An arginine in a loop of the target, a PaaI family thioesterase from Alphaproteobacteria, sits at the centre of this binding site, where it meets three acidic side chains of the starting antibody Fv. All structures and binding outcomes described here are computed predictions, not measurements.

Target sequence: MKHPANERPVATLEIMKQVVKQSPFCGHIGADVTACADGFAEVKLPFDATLAQHHGFLHGGLIGFLADTAMSWAAASVAGDVLTSEFRVHLLAPGRGETFFGRGHVIKAGRRQIVTRADVIAVRDGAEKLIATGTGTIMPVNIEGQS

Starting design: VH: EVKLEESGGGLVQPGGSMKLSCAASGFTLRYQIIDWVRQSPEKGLEWVAEIQGRFNDFAIHYAESVKGRFTVSRDDSKSSVYLQMNSLRAEDTGIYYCSGFNMQYWGQGTLVTVSA VL: QVVLTQSPGIMSASPGEKVTITCSASSSVGDVYWFQQKPGTSPKLWIYSTSNLVSGVPARFRGSGSGTSYSLTISRMEAEDAATYYCQQDASYPLTFGGGTKLEIK

The predicted pose of the binder on its target:
Amino acid sequence: MKHPANERPVATLEIMKQVVKQSPFCGHIGADVTACADGFAEVKLPFDATLAQHHGFLHGGLIGFLADTAMSWAAASVAGDVLTSEFRVHLLAPGRGETFFGRGHVIKAGRRQIVTRADVIAVRDGAEKLIATGTGTIMPVNIEGQS
Amino acid sequence: EVKLEESGGGLVQPGGSMKLSCAASGFTLRYQIIDWVRQSPEKGLEWVAEIQGRFNDFAIHYAESVKGRFTVSRDDSKSSVYLQMNSLRAEDTGIYYCSGFNMQYWGQGTLVTVSA
Amino acid sequence: QVVLTQSPGIMSASPGEKVTITCSASSSVGDVYWFQQKPGTSPKLWIYSTSNLVSGVPARFRGSGSGTSYSLTISRMEAEDAATYYCQQDASYPLTFGGGTKLEIK
């Protein structure tokens, strides 16, 4: 993925809005980026019944998506292009809400490894609830060509 | 576009001092690791020093050959990294580069000549 | 500190010839990185994490190896590949480079 005309090598909210706009998957599920800078990122996912598991709560796989994506985009905001090496999520409560957020934070950023954390939040009747928390290891990559 | 530009090189006598600058543009320096690497015909490429970014507490590392003589610093408000070189020796002669993003980007280099 | 020994120091190759440059580490490293440098220019990252080509690097280049033994291979030499190649490790401080391999076109 190439950076826009501002020629910055790291992810910004403006850049990630364009990436999300071009993502068939994000378009399909309704996911959006609402923050991406300075080692922090926020992913927003409005609930839709088609995203539910058989008990009517947000599918656990999408809770994982929110955590991983927030961690990866938080890492990209400091390191540029990245790939997830691994992540782990602890599910704390069912995915009940009208809107969900993944909030990712860089904890440590070395030459070859970025340690991150994320919280997944459900919003219901204007109130936020922590429904998952996790950590992950994100790896910088050199996808951009030299010229 | 990411750009790194070294300056401050020149001729200096053994035992003298010199300060190099690395001006960064096209990215926010505060979060980035910057390495100083020098090059001479005798030793090829030689890593000199590194300063890490905010999320690694701005940690600094030096090659053994320069510890106690060289000091790396950064001024994020000026988007610059500096290499203060003291007690210079003939073997410190070479082209000095700064590099960033896991050595993906390099400046053009600045020549340091240590000679009587 | 980890010493990287490159072989050969200098070599020539005809167009179309296969080229292999080696990098031997004094202790196990996880990965090596390769840099290409042409006279009067700064080094360029060429291969990262042992085997991954930087975007824009021709597909005729290949990196391989593990442990203490690594190589850069050009399947078919082209004139533009004439340069000096350096390997590098960042498994431990101090970061170290190999002594370089000067590759010339015949």
């Amino acid at each position: 993925m190439k950076h826009p005309a501002n020629e910055r090598p790291v992810a910004t909210l403006e850049i990630m809005k364009q990436v999300v706009k071009q993502s068939p998957f994000c378009g399909h599920i309704g996911a959006d980026v609402t923050a991406c800078a300075d080692g922090f990122a926020e992913v927003k996912l409005p609930f839709d019944a088609t995203l539910a598991q058989h008990h009517g709560f947000l599918h656990g796989g999408l809770i994982g998506f929110l955590a991983d994506t927030a961690m990866s985009w938080a890492a990209a905001s400091v390191a540029g292009d990245v790939l997830t090496s691994e992540f782990r999520v602890h599910l704390l409560a069912p995915g009940r809400g009208e809107t969900f957020f993944g909030r990712g934070h860089v904890i440590k950023a070395g030459r070859r490894q970025i340690v991150t954390r994320a919280d997944v939040i459900a919003v219901r009747d204007g109130a936020e609830k922590l429904i998952a928390t996790g950590t992950g290891t994100i790896m910088p990559v050199n996808i951009e060509g030299q010229s | 576009e990411v750009k790194l530009e070294e300056s401050g090189g020149g001729l200096v006598q053994p035992g003298g001092s010199m300060k190099l600058s690395c001006a960064a543009s096209g990215f926010t320096l505060r979060y980035q690791i910057i390495d100083w690497v020098r090059q001479s015909p005798e030793k090829g490429l030689e890593w000199v020093a590194e300063i890490q970014g905010r999320f690694n507490d701005f940690a600094i590392h030096y090659a053994e050959s320069v510890k106690g003589r060289f000091t790396v610093s950064r001024d994020d408000s000026k988007s610059s990294v500096y290499l203060q070189m003291n007690s210079l020796r003939a073997e410190d002669t070479g082209i000095y580069y700064c590099s960033g993003f896991n050595m993906q980007y390099w400046g053009q280099g600045t020549l340091v000549t240590v000679s009587a | 500190q980890v010493v990287l020994t490159q072989s050969p120091g200098i070599m020539s190759a005809s167009p179309g010839e296969k080229v292999t440059i080696t990098c031997s580490a004094s202790s196990s490293v996880g990965d090596v990185y390769w840099f290409q440098q042409k006279p009067g220019t700064s080094p360029k990252l060429w291969i990262y994490s042992t085997s991954n080509l930087v975007s824009g690097v021709p597909a005729r280049f290949r990196g391989s190896g593990s442990g203490t033994s690594y190589s850069l291979t050009i399947s078919r030499m082209e004139a533009e590949d004439a340069a000096t190649y350096y390997c590098q490790q960042d498994a431990s401080y101090p970061l170290t480079f190999g002594g370089g391999t000067k590759l010339e076109i015949k």

Numbering is sequential along each chain rather than by an antibody scheme. The central target residue is Arg111, which forms salt bridges with heavy-chain Asp35 and Glu50 and light-chain Asp90. Each round modifies the working design, meaning the best design so far.

## Round 1: heavy-chain 55

Serine goes in place of heavy-chain Phe55, a CDR-H2 residue that rests against target Asp38, Gly39, Val78 and Val106 and shares a backbone hydrogen bond with Ala109. This binder is predicted to engage the target far less tightly than the starting design and is dropped. No reliable pose emerges, probably because serine is too small and polar to cover the two valines.

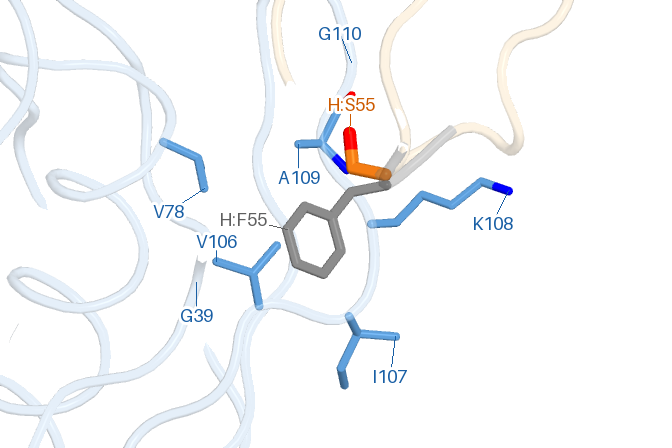
Serine (orange) in place of heavy-chain Phe55 (gray), overlaid on the earlier pose beside target Val78, Val106 and Ala109 (blue). Dashes in these pictures mark polar contacts in a single prediction; only those that persist from model to model count as bonds in the text.

## Round 2: heavy-chain 33

Glutamate goes in place of heavy-chain Ile33, which lies against target Arg111 from CDR-H1. The variant ranks far below the working design for predicted binding and is discarded. Its placement is uncertain. With three carboxylates already around that arginine, a fourth plausibly adds repulsion while removing nonpolar support.

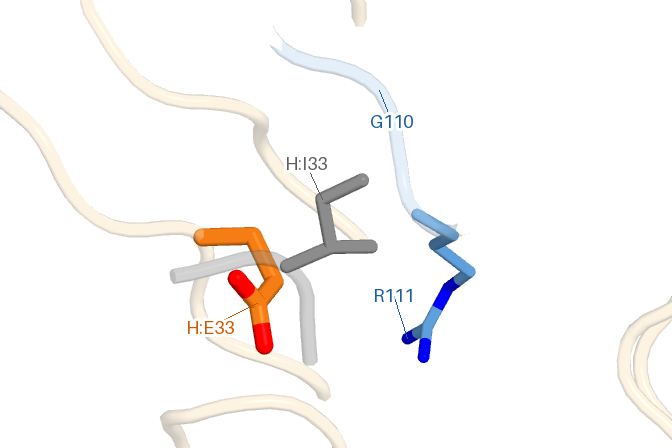
Glutamate in place of heavy-chain Ile33, with target Gly110 and Arg111.

## Round 3: heavy-chain 26, 33 and 102

The heavy chain takes lysine in place of Gly26, threonine in place of Ile33 and glutamate in place of Asn102 in CDR-H3. The old residues respectively graze target Pro9, lean on Arg111 and hydrogen-bond to that arginine's backbone. The variant is expected to bind far less tightly and is set aside. Without a dependable pose, the loss cannot be assigned to any one substitution.

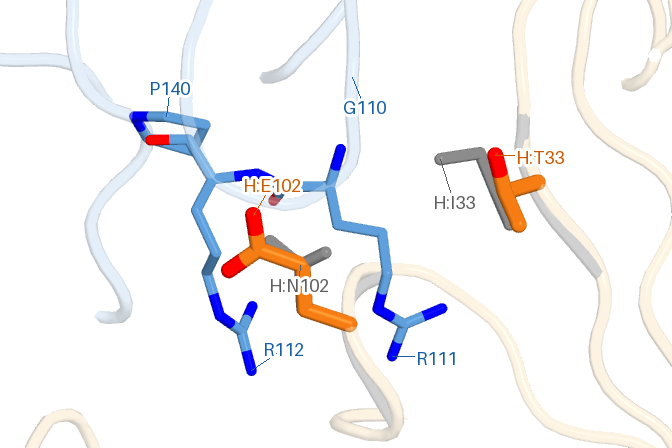
Glutamate and threonine in place of heavy-chain Asn102 and Ile33, overlaid on the earlier pose near target Arg111 and Pro140.

## Round 4: heavy-chain 56

Tyrosine goes in place of heavy-chain Asn56, a CDR-H2 residue hydrogen-bonded to target Lys108. The modelled binder engages the target far less tightly than the working design, which stays. The complex has no well-defined arrangement, perhaps because a bulky ring cannot fit where the short amide makes its bond.

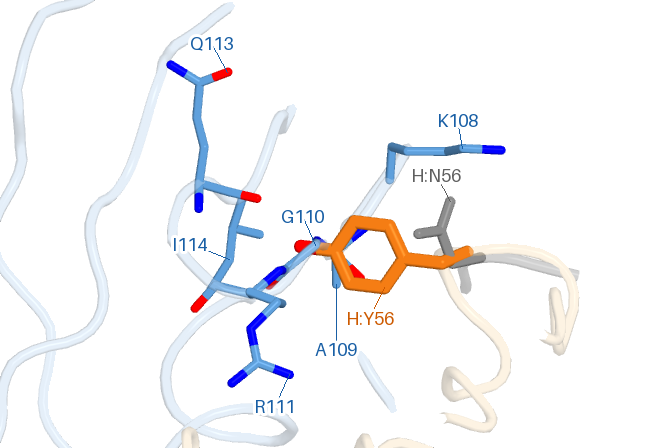
Tyrosine in place of heavy-chain Asn56, overlaid on the earlier pose near target Lys108 and Ala109.

## Round 5: heavy-chain 102, light-chain 30

Arginine goes in place of heavy-chain Asn102, which bonds to the target Arg111 backbone, and glutamate in place of light-chain Gly30, a CDR-L1 residue with no consistent contact. The variant ranks higher for predicted binding and becomes the working design. The new arginine lies along target Arg111 and Pro140, while the glutamate forms a salt bridge with target Arg112. Either the added packing or the charge pairing could account for the gain.

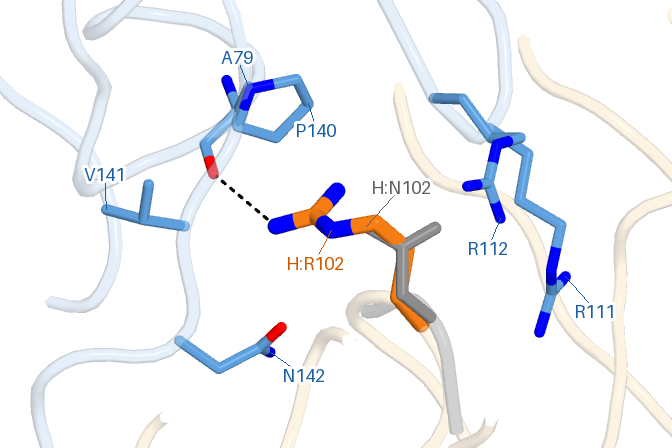
Arginine in place of heavy-chain Asn102, with target Ala79, Arg111 and Pro140.

## Round 6: heavy-chain 31 and 102

Leucine goes in place of heavy-chain Tyr31, a CDR-H1 residue that hydrogen-bonds to target Asp38 and touches Val78. Glutamate goes in place of heavy-chain Arg102, which contacts target Arg111 and Pro140. The pair is expected to bind far less tightly and is dropped. No trustworthy pose results, but leucine cannot make the tyrosine's bond, and both variants with glutamate at 102 fare poorly.

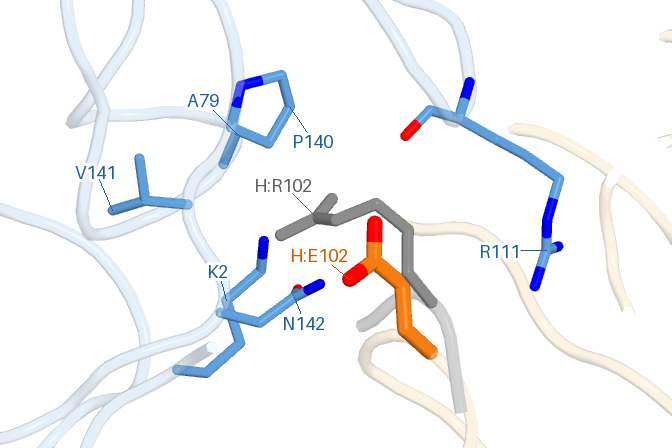
Glutamate in place of heavy-chain Arg102, with target Ala79, Arg111 and Pro140.

## Round 7: heavy-chain 55, light-chain 54

Tryptophan goes in place of heavy-chain Phe55, on the target patch around Val78, and leucine in place of light-chain Val54, which skims target Asn142 to Gly145 from CDR-L2. This binder is predicted to engage less tightly and is not kept. The leucine meets target Gly145. The tryptophan holds target Val78, Val106 and Ala109 but loses Asp38, Gly39 and Lys108, and heavy-chain Asn56 loses its bond to that lysine. The larger ring may fit the patch less well.

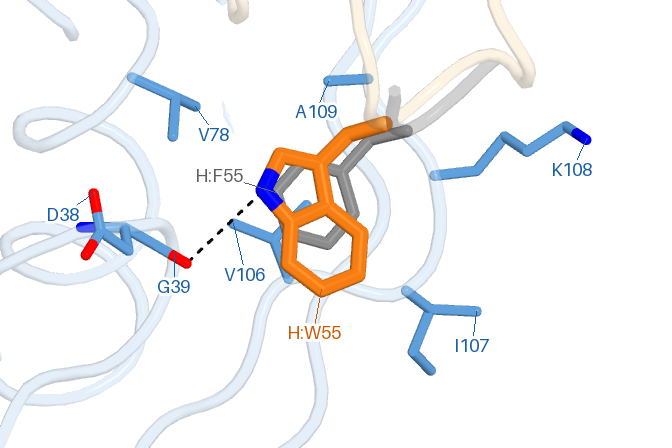
Tryptophan in place of heavy-chain Phe55, with target Asp38, Val78, Val106 and Ala109.

## Round 8: heavy-chain 31 and 105, light-chain 95

Histidine goes in place of heavy-chain Tyr31, the partner of target Asp38 and Val78, and glycine in place of heavy-chain Tyr105, which rests on target Gln146. Proline goes in place of light-chain Leu95, which brushes target Arg111. The variant ranks lower for computed binding and is discarded. Histidine keeps the hydrogen bond, and contacts appear elsewhere with target Asn6 and Asn142. These apparently fail to offset the lost packing on target Gln146 and the broken salt bridge between light-chain Asp90 and target Arg111.

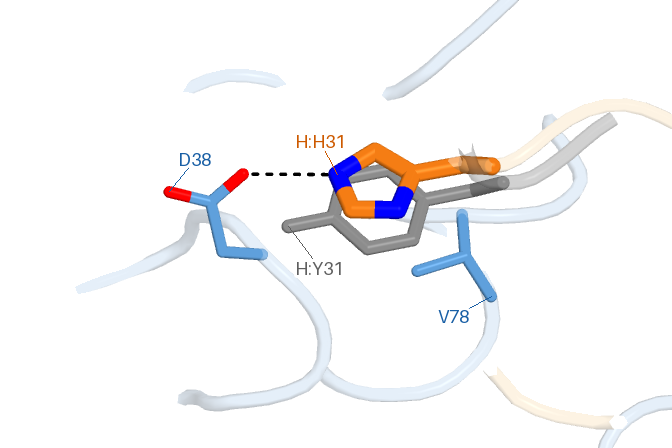
Histidine in place of heavy-chain Tyr31, with target Asp38 and Val78.

## Round 9: heavy-chain 102, light-chain 54

Asparagine returns in place of heavy-chain Arg102, which lies on target Arg111 and Pro140, and alanine goes in place of light-chain Val54, which skims the target's C-terminal tail. The variant is expected to bind far less tightly and is dropped. Asparagine hydrogen-bonds to target Arg111 but misses Pro140, and alanine makes no lasting contact. Lost arginine packing is the likelier cause, although the substitutions are not tested separately.

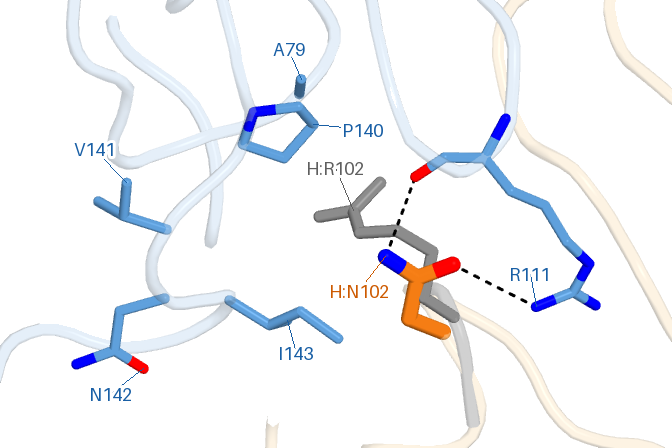
Asparagine in place of heavy-chain Arg102, with target Arg111 and Pro140.

## Round 10: heavy-chain 31

Threonine goes in place of heavy-chain Tyr31, which bonds to target Asp38 and covers Val78. The binder is predicted to engage about as tightly as the working design, which is retained. Threonine hardly reaches either residue, but heavy-chain Arg54 gains a salt bridge to target Asp38 and a hydrogen bond to its backbone. The gains and losses seem to cancel.

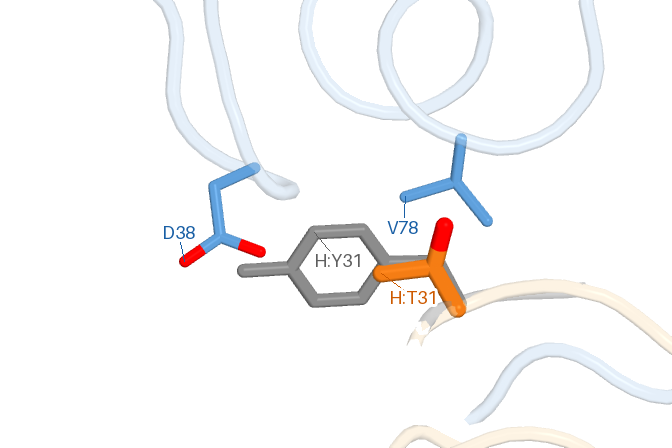
Threonine in place of heavy-chain Tyr31, with target Asp38 and Val78.

## Round 11: heavy-chain 31

Asparagine goes in place of the same heavy-chain Tyr31, beside target Asp38 and Val78. The variant ranks higher for predicted binding and is carried forward. Asparagine keeps the hydrogen bond to target Asp38, and heavy-chain Arg54 gains the same contacts as with threonine. A short amide appears to leave room for the arginine while still reaching the carboxylate.

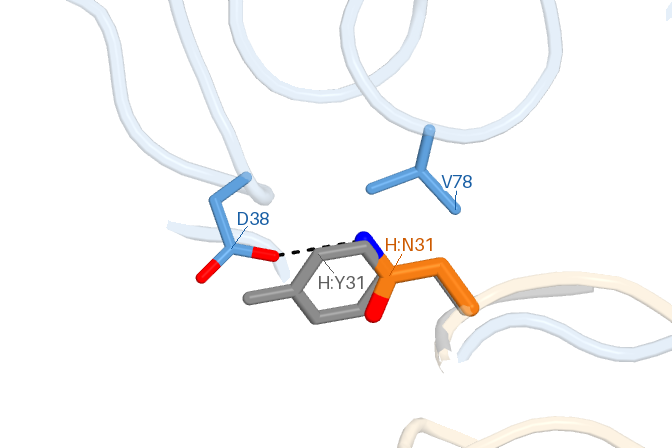
Asparagine in place of heavy-chain Tyr31, with target Asp38 and Val78.

## Round 12: light-chain 30

Threonine goes in place of light-chain Glu30, which lies against target Arg112 and pairs with its charge. On its own, this substitution is expected to leave binding about the same, and the glutamate stays. Threonine preserves the packing without the salt bridge, suggesting that this charge pair adds little.

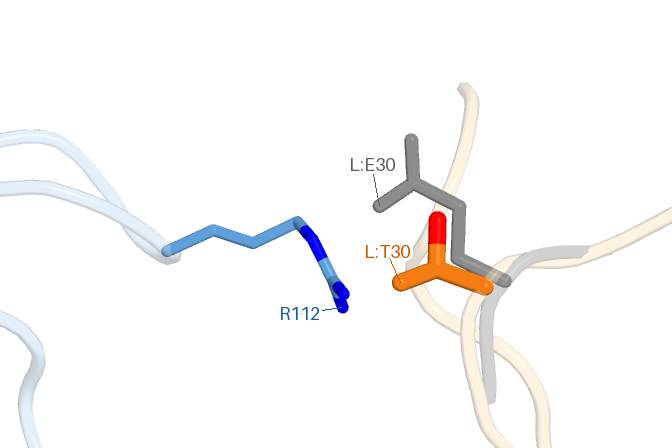
Threonine in place of light-chain Glu30, with target Arg112.

## Round 13: heavy-chain 31, 52 and 102

The heavy chain takes tyrosine in place of Asn31, glutamate in place of Gln52 and glutamine in place of Arg102. On the target, the first old residue bonds to Asp38, the second grazes Ala109 to Arg111, and the third contacts Arg111, Pro140 and the Ala79 backbone. The modelled binder engages far less tightly and is rejected. The new glutamine bonds only to the target Arg111 backbone, and the glutamate makes little contact. Tyrosine regains its old contacts while heavy-chain Arg54 lets go of target Asp38, so both earlier gains appear undone.

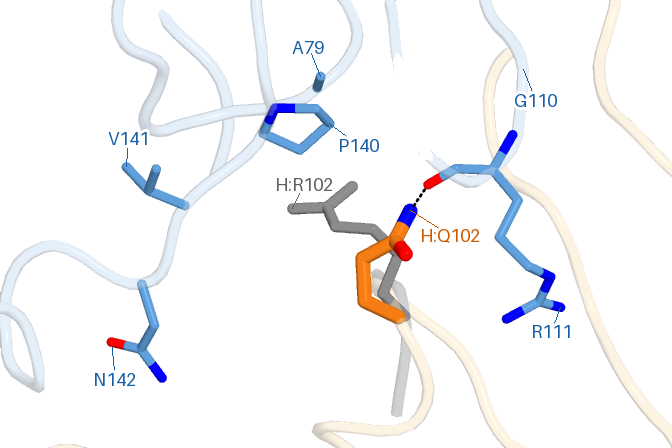
Glutamine in place of heavy-chain Arg102, with target Ala79, Arg111 and Pro140.

## Round 14: heavy-chain 55

Proline goes in place of heavy-chain Phe55, which covers target Val78 and Val106 and bonds to the Ala109 backbone. The variant ranks far lower for predicted binding and is dropped. It cannot be placed reliably. Proline removes the aromatic surface and the backbone NH, and may also distort CDR-H2.

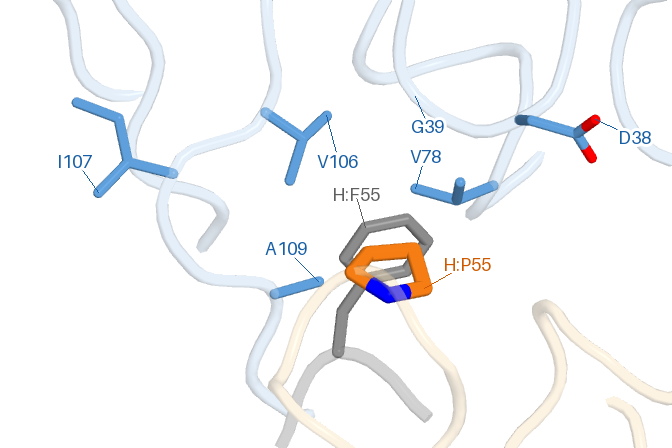
Proline in place of heavy-chain Phe55, with target Val78, Val106 and Ala109.

## Round 15: heavy-chain 26 and 52, light-chain 91

Proline goes in place of heavy-chain Gly26, histidine in place of heavy-chain Gln52 and threonine in place of light-chain Ala91. The old residues only brush target Pro9, Ala109 to Arg111, and Arg112, respectively. The variant is expected to bind more tightly and becomes the working design.

Histidine settles against target Gly110 and Arg111, while the proline and threonine remain peripheral. Heavy-chain Phe101 gains contact with target Ala79 and light-chain Leu95 with target Arg111, though light-chain Glu30 loses its salt bridge. Closer packing around the central arginine is a plausible explanation, but no single substitution can be credited.

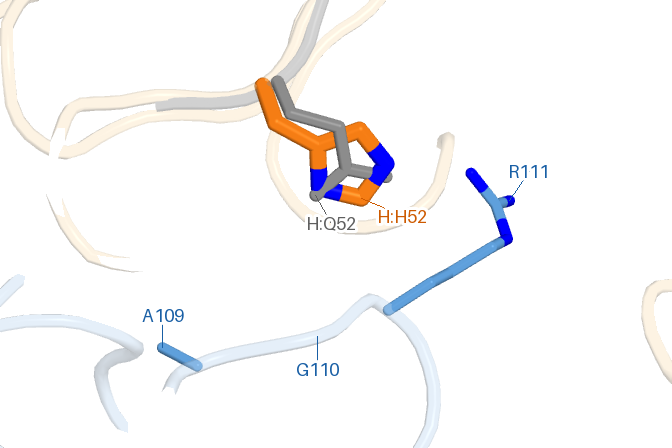
Histidine in place of heavy-chain Gln52, with target Ala109, Gly110 and Arg111.

## Round 16: heavy-chain 31, 102 and 104

The heavy chain takes histidine in place of Asn31, glutamine in place of Arg102 and lysine in place of Gln104. On the target, the first old residue bonds to Asp38, the second contacts Ala79, Arg111 and Pro140, and the third bonds to Asn142 and the Glu144 backbone. This binder is predicted to engage far less tightly and is discarded. The new residues merely touch target Val78, bond to the Arg111 backbone and graze Ile143, respectively. Salt bridges gained elsewhere, to target Asp38 and Arg112, apparently cannot compensate.

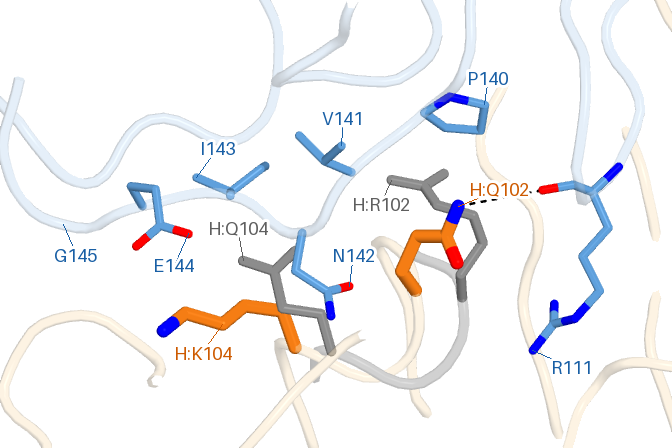
Glutamine and lysine in place of heavy-chain Arg102 and Gln104, with target Arg111, Pro140, Asn142 and Glu144.

## Round 17: heavy-chain 55, light-chain 48

Threonine goes in place of heavy-chain Phe55, over target Val78 and Val106, and isoleucine in place of light-chain Tyr48, a framework residue against target Val141 and Asn142. The variant is expected to bind far less tightly and is dropped. No credible pose emerges. Given the serine and proline results, losing the phenylalanine could be enough to explain this.

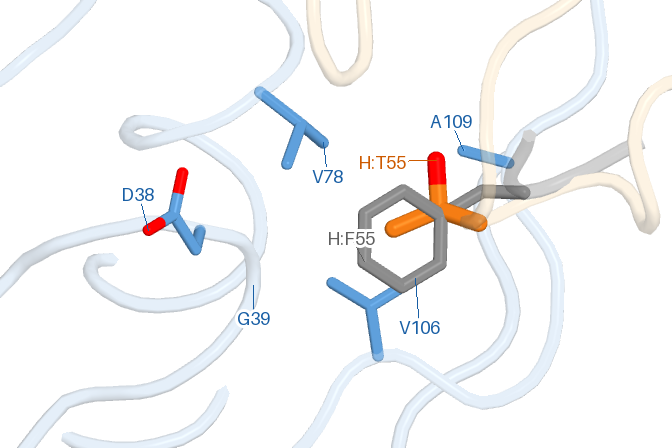
Threonine in place of heavy-chain Phe55, with target Val78, Val106 and Ala109.

## What the target favors

The best design overall comes from round 15 and ranks far above the start for predicted binding. It carries heavy-chain Pro26, Asn31, His52 and Arg102 with light-chain Glu30 and Thr91.

Final design: VH: EVKLEESGGGLVQPGGSMKLSCAASPFTLRNQIIDWVRQSPEKGLEWVAEIHGRFNDFAIHYAESVKGRFTVSRDDSKSSVYLQMNSLRAEDTGIYYCSGFRMQYWGQGTLVTVSA VL: QVVLTQSPGIMSASPGEKVTITCSASSSVEDVYWFQQKPGTSPKLWIYSTSNLVSGVPARFRGSGSGTSYSLTISRMEAEDAATYYCQQDTSYPLTFGGGTKLEIK

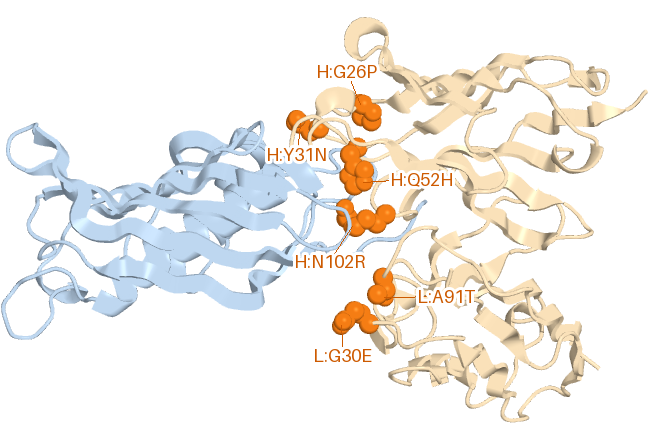
The final complex, with the target pale blue, the binder pale orange and side chains that differ from the start as orange spheres.

The predictions favor enclosing target Arg111 with its three existing acidic partners and with packing from heavy-chain Ile33, His52 and Arg102, the last long enough to reach target Ala79 and Pro140. They favor phenylalanine at heavy-chain 55 over the target's valine patch, and short amides at heavy-chain 31 and 56 for hydrogen bonds to target Asp38 and Lys108. Light-chain 30 accepts either glutamate or threonine.

They disfavor another acid at heavy-chain 33, tyrosine at heavy-chain 56 and small residues at heavy-chain 55. Every variant that gives up heavy-chain Arg102 is also predicted to bind far less tightly, although each carries other substitutions.